# An antibody Fv against an NfeD-like domain

The site on this NfeD-like C-terminal domain-containing protein from Oscillatoriales posed a mixed chemical problem. Its strands and loops displayed aromatic and aliphatic side chains among arginines and glutamates, so a binder had to cover hydrophobic surface while accommodating charges of both signs.

Target sequence: MPQAIEFLGESGMFFSNDKPELFSEAIEGVVEETISSLQPGRVRCFGSYWPAQLYKVECQVTLIPEQTVCIVGRVGITLLVMPR

Starting Fv: VH: QVQLVQSGAEVKKPGSSVKVSCKASGGIFRTSTFGWVRQAPGQGLEWVGSVLPMFDLTNYARKFQGRVTITADKSSNIAYMELTSLRFEDTAVYYCARHFEERPPGSGRSKWRKGEVWGQGTTVTVSS VL: QSALTQPPSASGSPGQSVTISCTGTYNDVADYTFVSWYQQHAGKVPKLMIFEDSFRPSGVPDRFSGSKSGNTASLTVSGLQAEDEADYYCSSKEIMKIIYVFGGGTKLTVL

Predicted structure:
Amino acid sequence: MPQAIEFLGESGMFFSNDKPELFSEAIEGVVEETISSLQPGRVRCFGSYWPAQLYKVECQVTLIPEQTVCIVGRVGITLLVMPR
Amino acid sequence: QVQLVQSGAEVKKPGSSVKVSCKASGGIFRTSTFGWVRQAPGQGLEWVGSVLPMFDLTNYARKFQGRVTITADKSSNIAYMELTSLRFEDTAVYYCARHFEERPPGSGRSKWRKGEVWGQGTTVTVSS
Amino acid sequence: QSALTQPPSASGSPGQSVTISCTGTYNDVADYTFVSWYQQHAGKVPKLMIFEDSFRPSGVPDRFSGSKSGNTASLTVSGLQAEDEADYYCSSKEIMKIIYVFGGGTKLTVL
């Protein structure tokens, strides 16, 4: 049975037992508000701006506005992103 | 090219339901927002609701809440709008509109594909 | 849900400029919405003329321009031509949602 994955952020809330949906192919988006390991941000894609957080958090990763990122999944409307 | 083809005209009685389909071709279906907009004879454009299949996210205009269901079938690339408890004032042309903003993954390009296309419209006539 | 107010009609002579306004019922349409403008000839499907307040899709002449200031968006049609006679609708979209609203429409007559 797959395990539930919980993602915790300072302002963003993953309720316990929410499962991420990982995409079979990555989609690109553009950072609107800075995303770091400690701070979720926002990404432009799909004609709108969505909350976004790093997936498989690594130390010292910061994604800044205008940067292109890979969208690898979601939890609810929150996007899970990685550096391109 | 991105295209939307809607199902054919319907004549319905008051109190019945109608389900209009909108077949999408081209682009990436799951990342597009499909909006439903209607226009009664001689009237303006009125938003009914929208769906973004990626999140299974739907929003409906307040006046249709409780009577409309908008869905998207990712396996067939068809969006649907079902309107129940039909009234005479529901007589209108119903359009689907697709907003897309996507960048193909991988090899070599950074160009965004942005656009909006409209289906041809589906006339729904509610009469006794 | 917000409402958008447009004048019911507008007119101009060939070669003139006409501006159609679109005013929200809240005082801050600019901060959380994108405004679009649509042209609709009688019996035809609406055509997107302006999106995200001021951008033109490919194929739309540059004599069509959009702007937004405060709670009002504007569509300006310069160098007015006979084929510009149509109904024009503004719409707004909440930036973080898929919620839309249309204005009541403006019938543009070319005299």

All structures and binding effects described here were computed, and none was measured experimentally. Binder residues are marked heavy or light and numbered sequentially along each chain; all others belong to the target. Each mutant was made from, and compared with, the best design so far, called the reference.

## 1. Heavy S110P

Heavy Ser110, in CDR-H3, had no stable contact with the target. The S110P mutant was predicted to perform on par with the reference and was not kept. Proline made no stable contact either, and the loop apparently tolerated its restricted backbone.

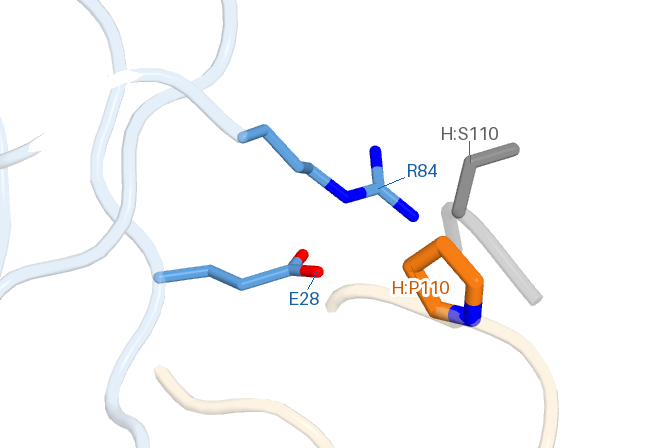
Heavy S110P is shown with the old side chain in gray, the new one in orange, and target Glu28 and Arg84 in blue. In every panel, a dashed line is a polar contact in that particular model; only those that persist from model to model count as bonds in the text.

## 2. Light M96D

Light Met96, in CDR-L3, lay against target Arg42. The M96D mutant was a keeper, predicted to bind better, and became the reference. Aspartate only grazed target Arg42, Ser48, Tyr49 and Trp50, but a carboxylate plausibly suited the nearby arginine. Distant changes may also have helped: heavy Arg30 and Arg103 gained hydrogen bonds to the backbones of target Glu25 and Glu28, respectively, and heavy Pro105 met target Ala26.

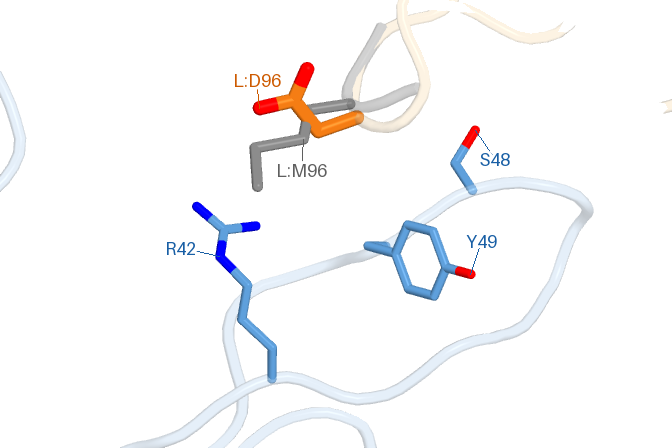
Light M96D is shown with target Arg42, Ser48 and Tyr49.

## 3. Heavy T31I

Heavy Thr31, in CDR-H1, rested on target Phe46. T31I rendered predicted binding far weaker and was discarded. Isoleucine still touched Phe46, but heavy Leu52 lost that ring and heavy Asp56 lost its salt bridge to target Arg74. The larger side chain may have displaced the neighboring CDR-H2 loop.

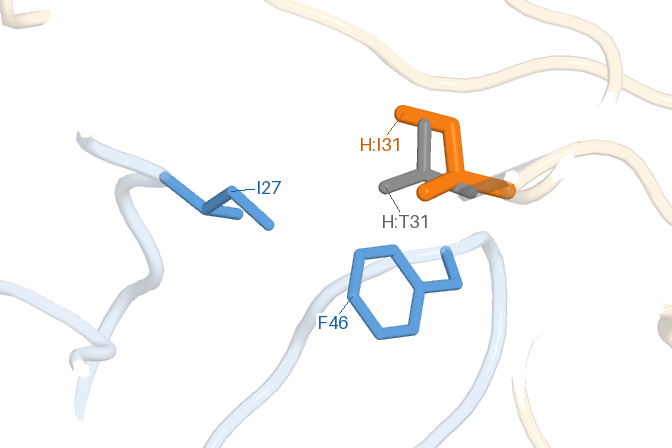
Heavy T31I is shown with target Ile27 and Phe46.

## 4. Heavy E101I

Heavy Glu101, in CDR-H3, formed a salt bridge with target Arg44 and lay against Phe46 and Gly47. Modelled engagement of the target waned sharply with E101I, and glutamate stayed. The mutant could not be placed reliably on the target, so its contacts were unknown. Loss of the charge pair was a plausible cause, as was the branched shape of isoleucine.

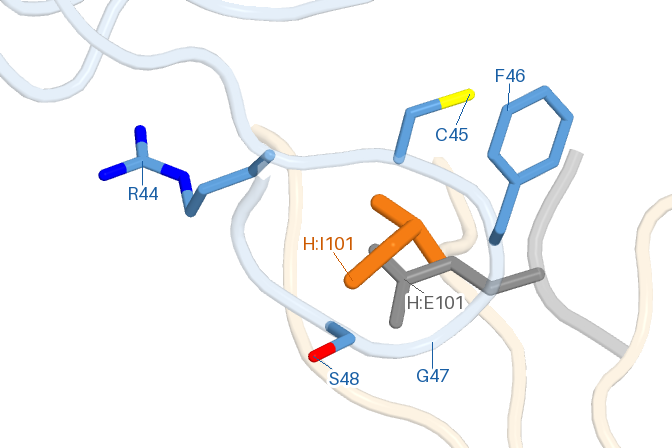
Heavy E101I is shown with the target stretch from Arg44 to Ser48.

## 5. Light K93Y

Light Lys93, in CDR-L3, hydrogen-bonded to target Ser48. With K93Y, predicted binding got worse, and the reference stood. Tyrosine merely brushed target Gly47 and Ser48, suggesting that its rigid ring could not reproduce the flexible lysine's bond. Contacts gained elsewhere, including a salt bridge from heavy Arg109 to target Glu66, did not compensate.

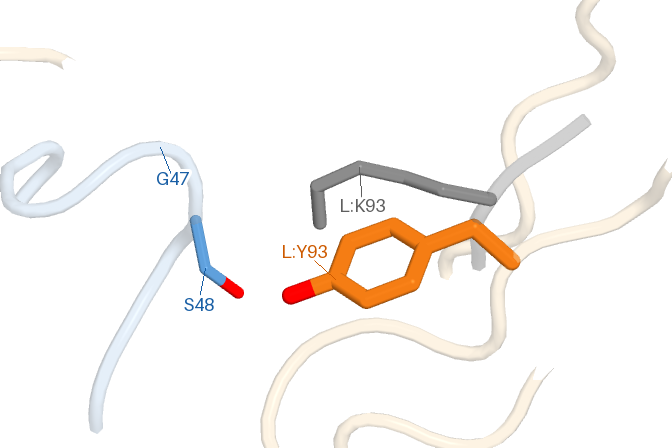
Light K93Y is shown with target Gly47 and Ser48.

## 6. Heavy H99L

Heavy His99, in CDR-H3, made only glancing contact with target Phe46 and Gly47. According to the prediction, H99L made the binder far worse at holding the target, and it was dropped. Leucine had no persistent contact, and heavy Pro105 left target Ile27. The direct contacts hardly explained so large a loss; histidine may have supported the loop's shape.

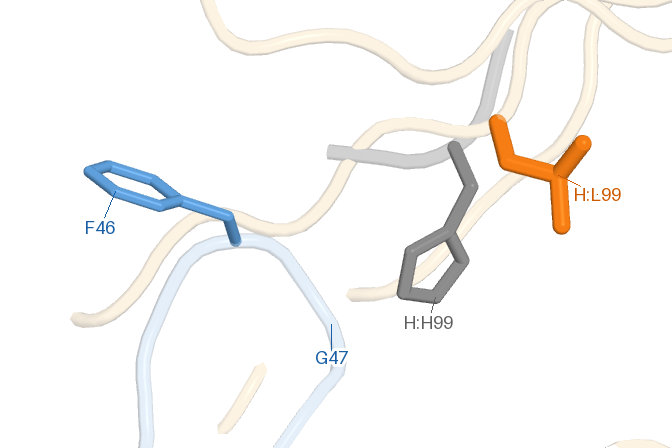
Heavy H99L is shown with target Phe46 and Gly47.

## 7. Heavy W112F

Heavy Trp112, in CDR-H3, covered target Glu28, Gly29 and Val30. Against the target, the W112F mutant was predicted to perform about as well as the reference, which was retained. Phenylalanine only skimmed Glu28 and Val30, suggesting that full coverage of this strand was dispensable.

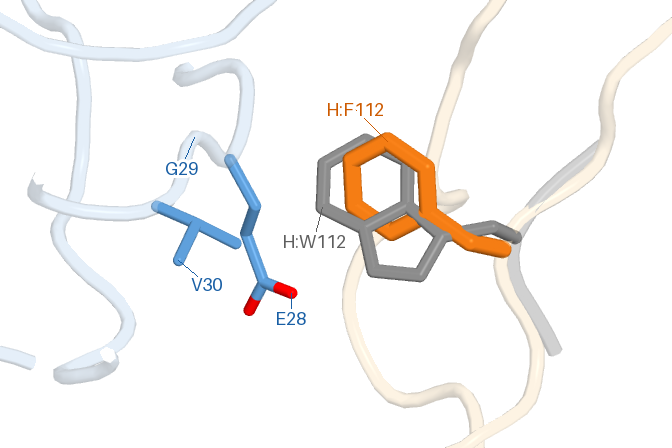
Heavy W112F is shown with target Glu28, Gly29 and Val30.

## 8. Heavy F55W

Heavy Phe55, in CDR-H2, sat among target Phe46, Trp50, Arg74, Ile77 and Leu79. The F55W mutant was one to drop, with weaker predicted binding. Tryptophan reached target Phe23 but left Ile77, the binder shifted, and heavy Asp56 lost its salt bridge to target Arg74. The indole was probably too bulky for the existing fit.

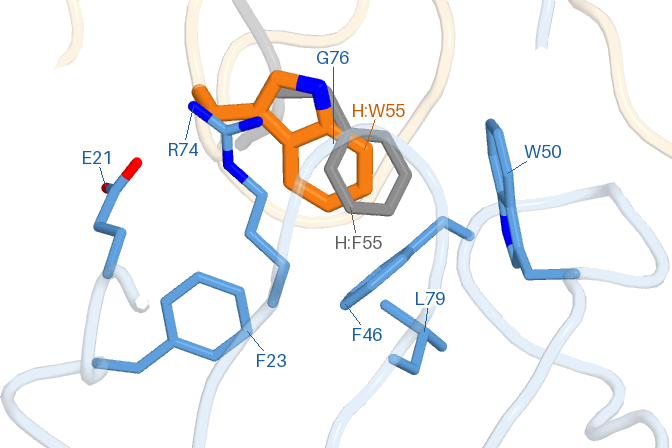
Heavy F55W is shown with target residues including Phe23, Phe46, Trp50, Arg74 and Leu79.

## 9. Heavy F55L

F55L put leucine where the heavy Phe55 ring had met that same largely hydrophobic patch. It rendered predicted binding stronger and joined light M96D in the reference. Leucine gave up target Leu79 but kept Phe46, Trp50, Arg74 and Ile77, and its backbone gained a hydrogen bond to Arg74. Together with the tryptophan result, this suggested that less bulk let the loop seat better.

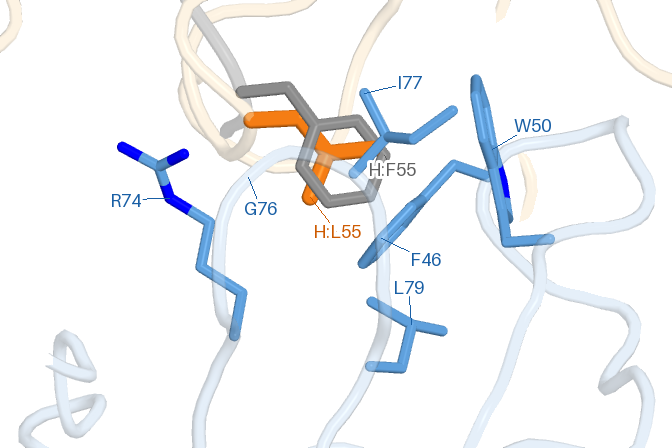
Heavy F55L is shown with target Phe46, Trp50, Arg74, Gly76, Ile77 and Leu79.

## 10. Heavy D56E

Heavy Asp56, in CDR-H2, formed a salt bridge with target Arg74 while lying near the like-charged Glu21. Predicted engagement persisted essentially unchanged with D56E, so aspartate stayed. Glutamate preserved both the attraction and the possible repulsion, which probably explained why its extra length mattered little.

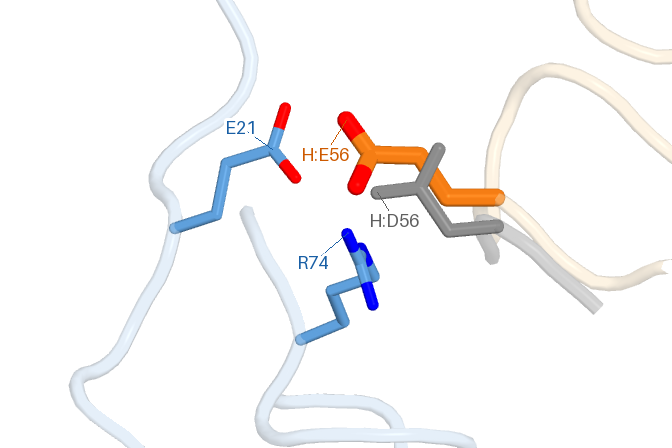
Heavy D56E is shown with target Glu21 and Arg74.

## 11. Heavy R30Y

Heavy Arg30, in CDR-H1, had only marginal contact with target Glu25 in this reference. When it came to R30Y, computed binding got worse, and arginine was retained. Tyrosine grazed target Glu25 and Ile27. The contacts offered little explanation, although removing a positive charge near Glu25 may have cost some attraction.

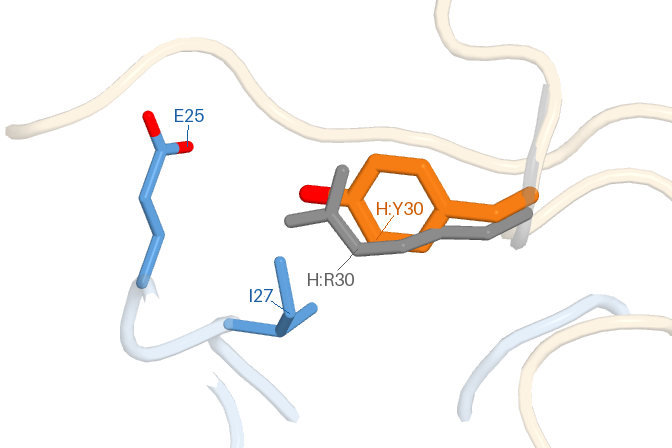
Heavy R30Y is shown with target Glu25 and Ile27.

## 12. Light F34V

Light Phe34, in CDR-L1, leaned against target Tyr49. According to the prediction, F34V left the binder far worse at holding the target, and it was rejected. Valine made no lasting contact and was probably too short to replace the aromatic pairing.

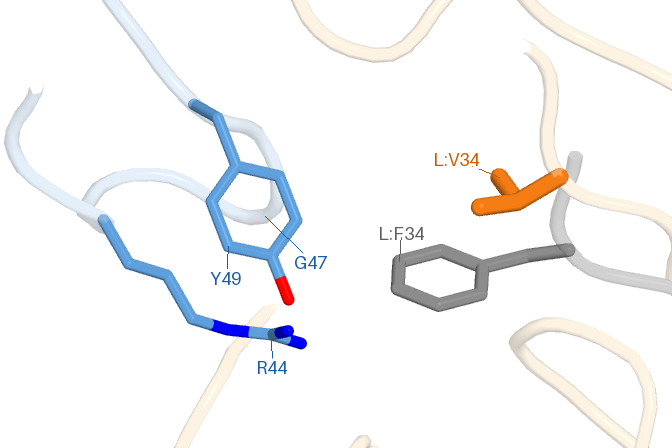
Light F34V is shown with target Arg44, Gly47 and Tyr49.

## 13. Heavy L52A

Heavy Leu52, in CDR-H2, contacted target Phe46 and Trp50. The L52A mutant was predicted to perform far worse than the reference and was discarded. Alanine held neither ring, and heavy Glu101 lost its salt bridge to target Arg44. Truncation likely left a hydrophobic gap that new hydrogen bonds to the target's Phe46 backbone could not offset.

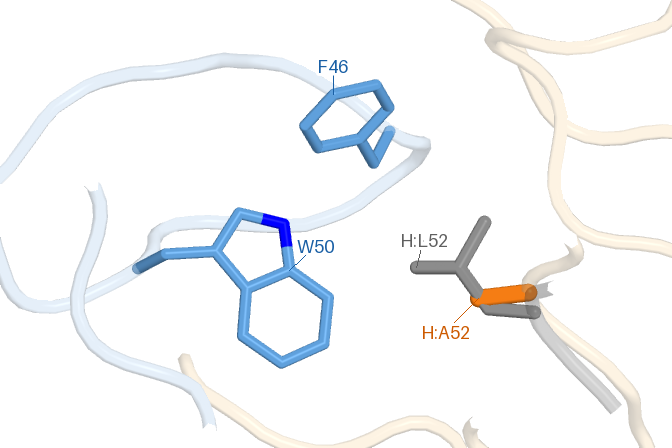
Heavy L52A is shown with target Phe46 and Trp50.

## 14. Heavy T33I

Heavy Thr33, in CDR-H1, lightly touched target Phe46. The T33I mutant was set aside, as it was expected to bind worse. Isoleucine made only faint contact with target Phe46 and Ser48, which did not explain the decline. Threonine's smaller size or its hydroxyl may have mattered.

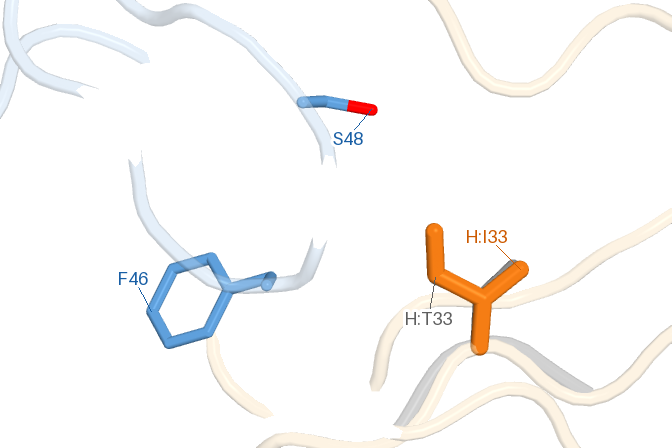
Heavy T33I is shown with target Phe46 and Ser48.

## 15. Heavy E101V

Heavy Glu101 still paired with target Arg44 and rested on Gly47. E101V rendered modelled binding far weaker and was not adopted. Valine settled against target Cys45 and Phe46, while Arg44 lost its salt bridges to both this position and light Glu52. As with isoleucine, a branched hydrophobic side chain seemed a poor substitute for the carboxylate.

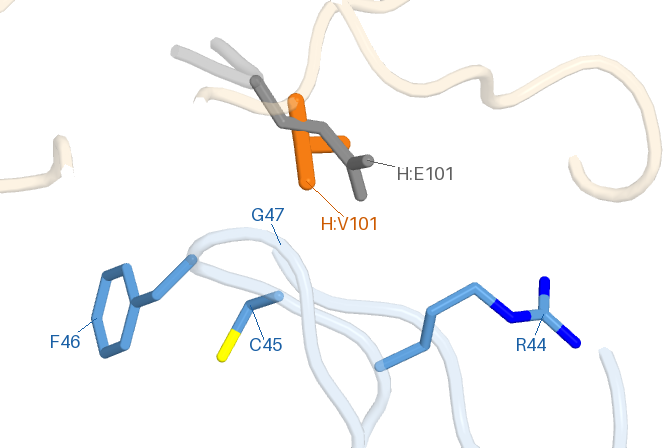
Heavy E101V is shown with target Arg44, Cys45, Phe46 and Gly47.

## 16. Heavy M54I

Heavy Met54, in CDR-H2, touched target Phe23, Ile27 and Phe46, and its backbone hydrogen-bonded to Arg74. Predicted engagement intensified with M54I, which entered the reference. Isoleucine kept all of these contacts except Ile27, and light Phe34 gained contact with target Arg44. A less flexible side chain may have fitted the target's phenylalanines at a lower entropic cost.

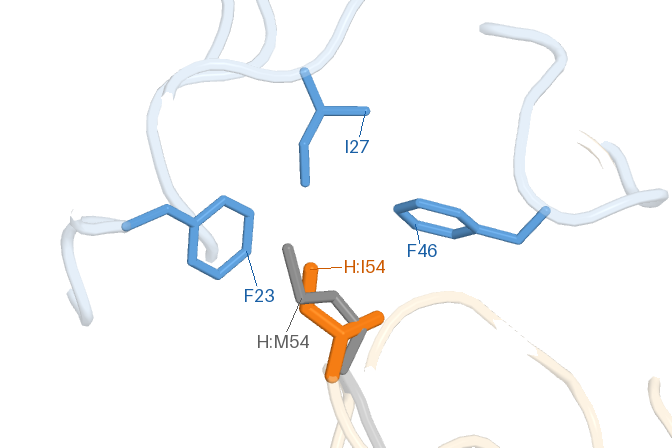
Heavy M54I is shown with target Phe23, Ile27 and Phe46.

## 17. Heavy F100L

Heavy Phe100, in CDR-H3, made no consistent contact with the target. With F100L, predicted binding got worse, so phenylalanine stayed. Leucine also lacked a stable contact, but other contacts rearranged: heavy Glu101 left target Phe46, and heavy Trp112 traded target Glu28 and Gly29 for Arg44. The ring may have braced the loop from within.

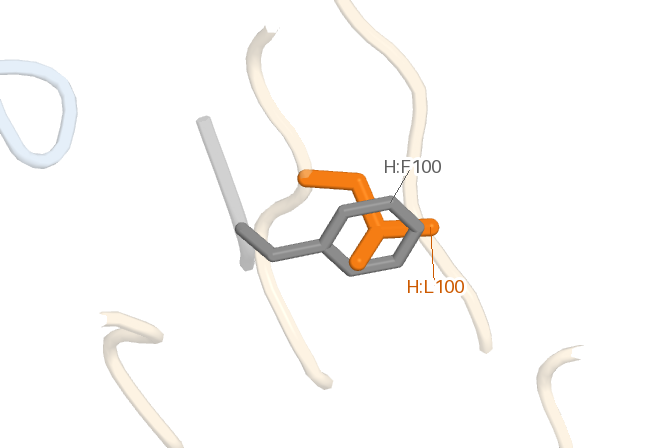
Heavy F100L is shown with no target residue near enough to draw.

## The resulting design

The best design combined heavy M54I/F55L with light M96D and was predicted to bind far better than the starting Fv. Its interface was modelled with confidence, and in it light Asp96 formed a salt bridge with target Arg42.

Final sequence: VH: QVQLVQSGAEVKKPGSSVKVSCKASGGIFRTSTFGWVRQAPGQGLEWVGSVLPILDLTNYARKFQGRVTITADKSSNIAYMELTSLRFEDTAVYYCARHFEERPPGSGRSKWRKGEVWGQGTTVTVSS VL: QSALTQPPSASGSPGQSVTISCTGTYNDVADYTFVSWYQQHAGKVPKLMIFEDSFRPSGVPDRFSGSKSGNTASLTVSGLQAEDEADYYCSSKEIDKIIYVFGGGTKLTVL

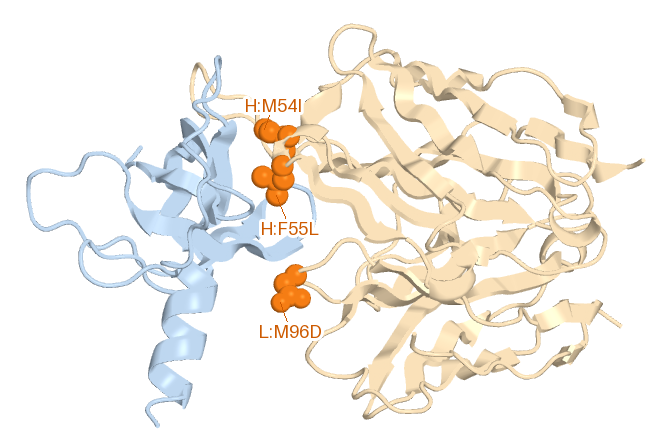
The whole final complex is shown with the target in pale blue, the binder in pale orange, and the replaced side chains as orange spheres.

## What the predictions favored

On the target patch formed by Phe23, Phe46, Trp50 and Ile77, the predictions favored medium-sized aliphatic side chains: leucine at heavy 52 and 55, and isoleucine at heavy 54. Heavy Leu57 also lay there but was not varied. Fit appeared to matter more than bulk, since both alanine at heavy 52 and tryptophan at heavy 55 lost ground. Against target Tyr49, light 34 did far better as phenylalanine than as valine.

The target's arginines were best met by acids, with heavy Glu101 facing Arg44 and light Asp96 facing Arg42. Either aspartate or glutamate served at heavy 56, opposite target Arg74. Light Glu52 and heavy Arg103 supplied further salt bridges, to target Arg44 and Glu28 respectively, though neither was tested.

The predictions argued against aliphatic replacements for heavy Thr31, Thr33, His99 and Glu101, despite their closeness to target Phe46, and against tyrosine in place of heavy Arg30 or light Lys93. Sparse contact did not mean a position was free to change: heavy His99 and Phe100 were worth preserving, whereas heavy S110P and W112F were tolerated without gain.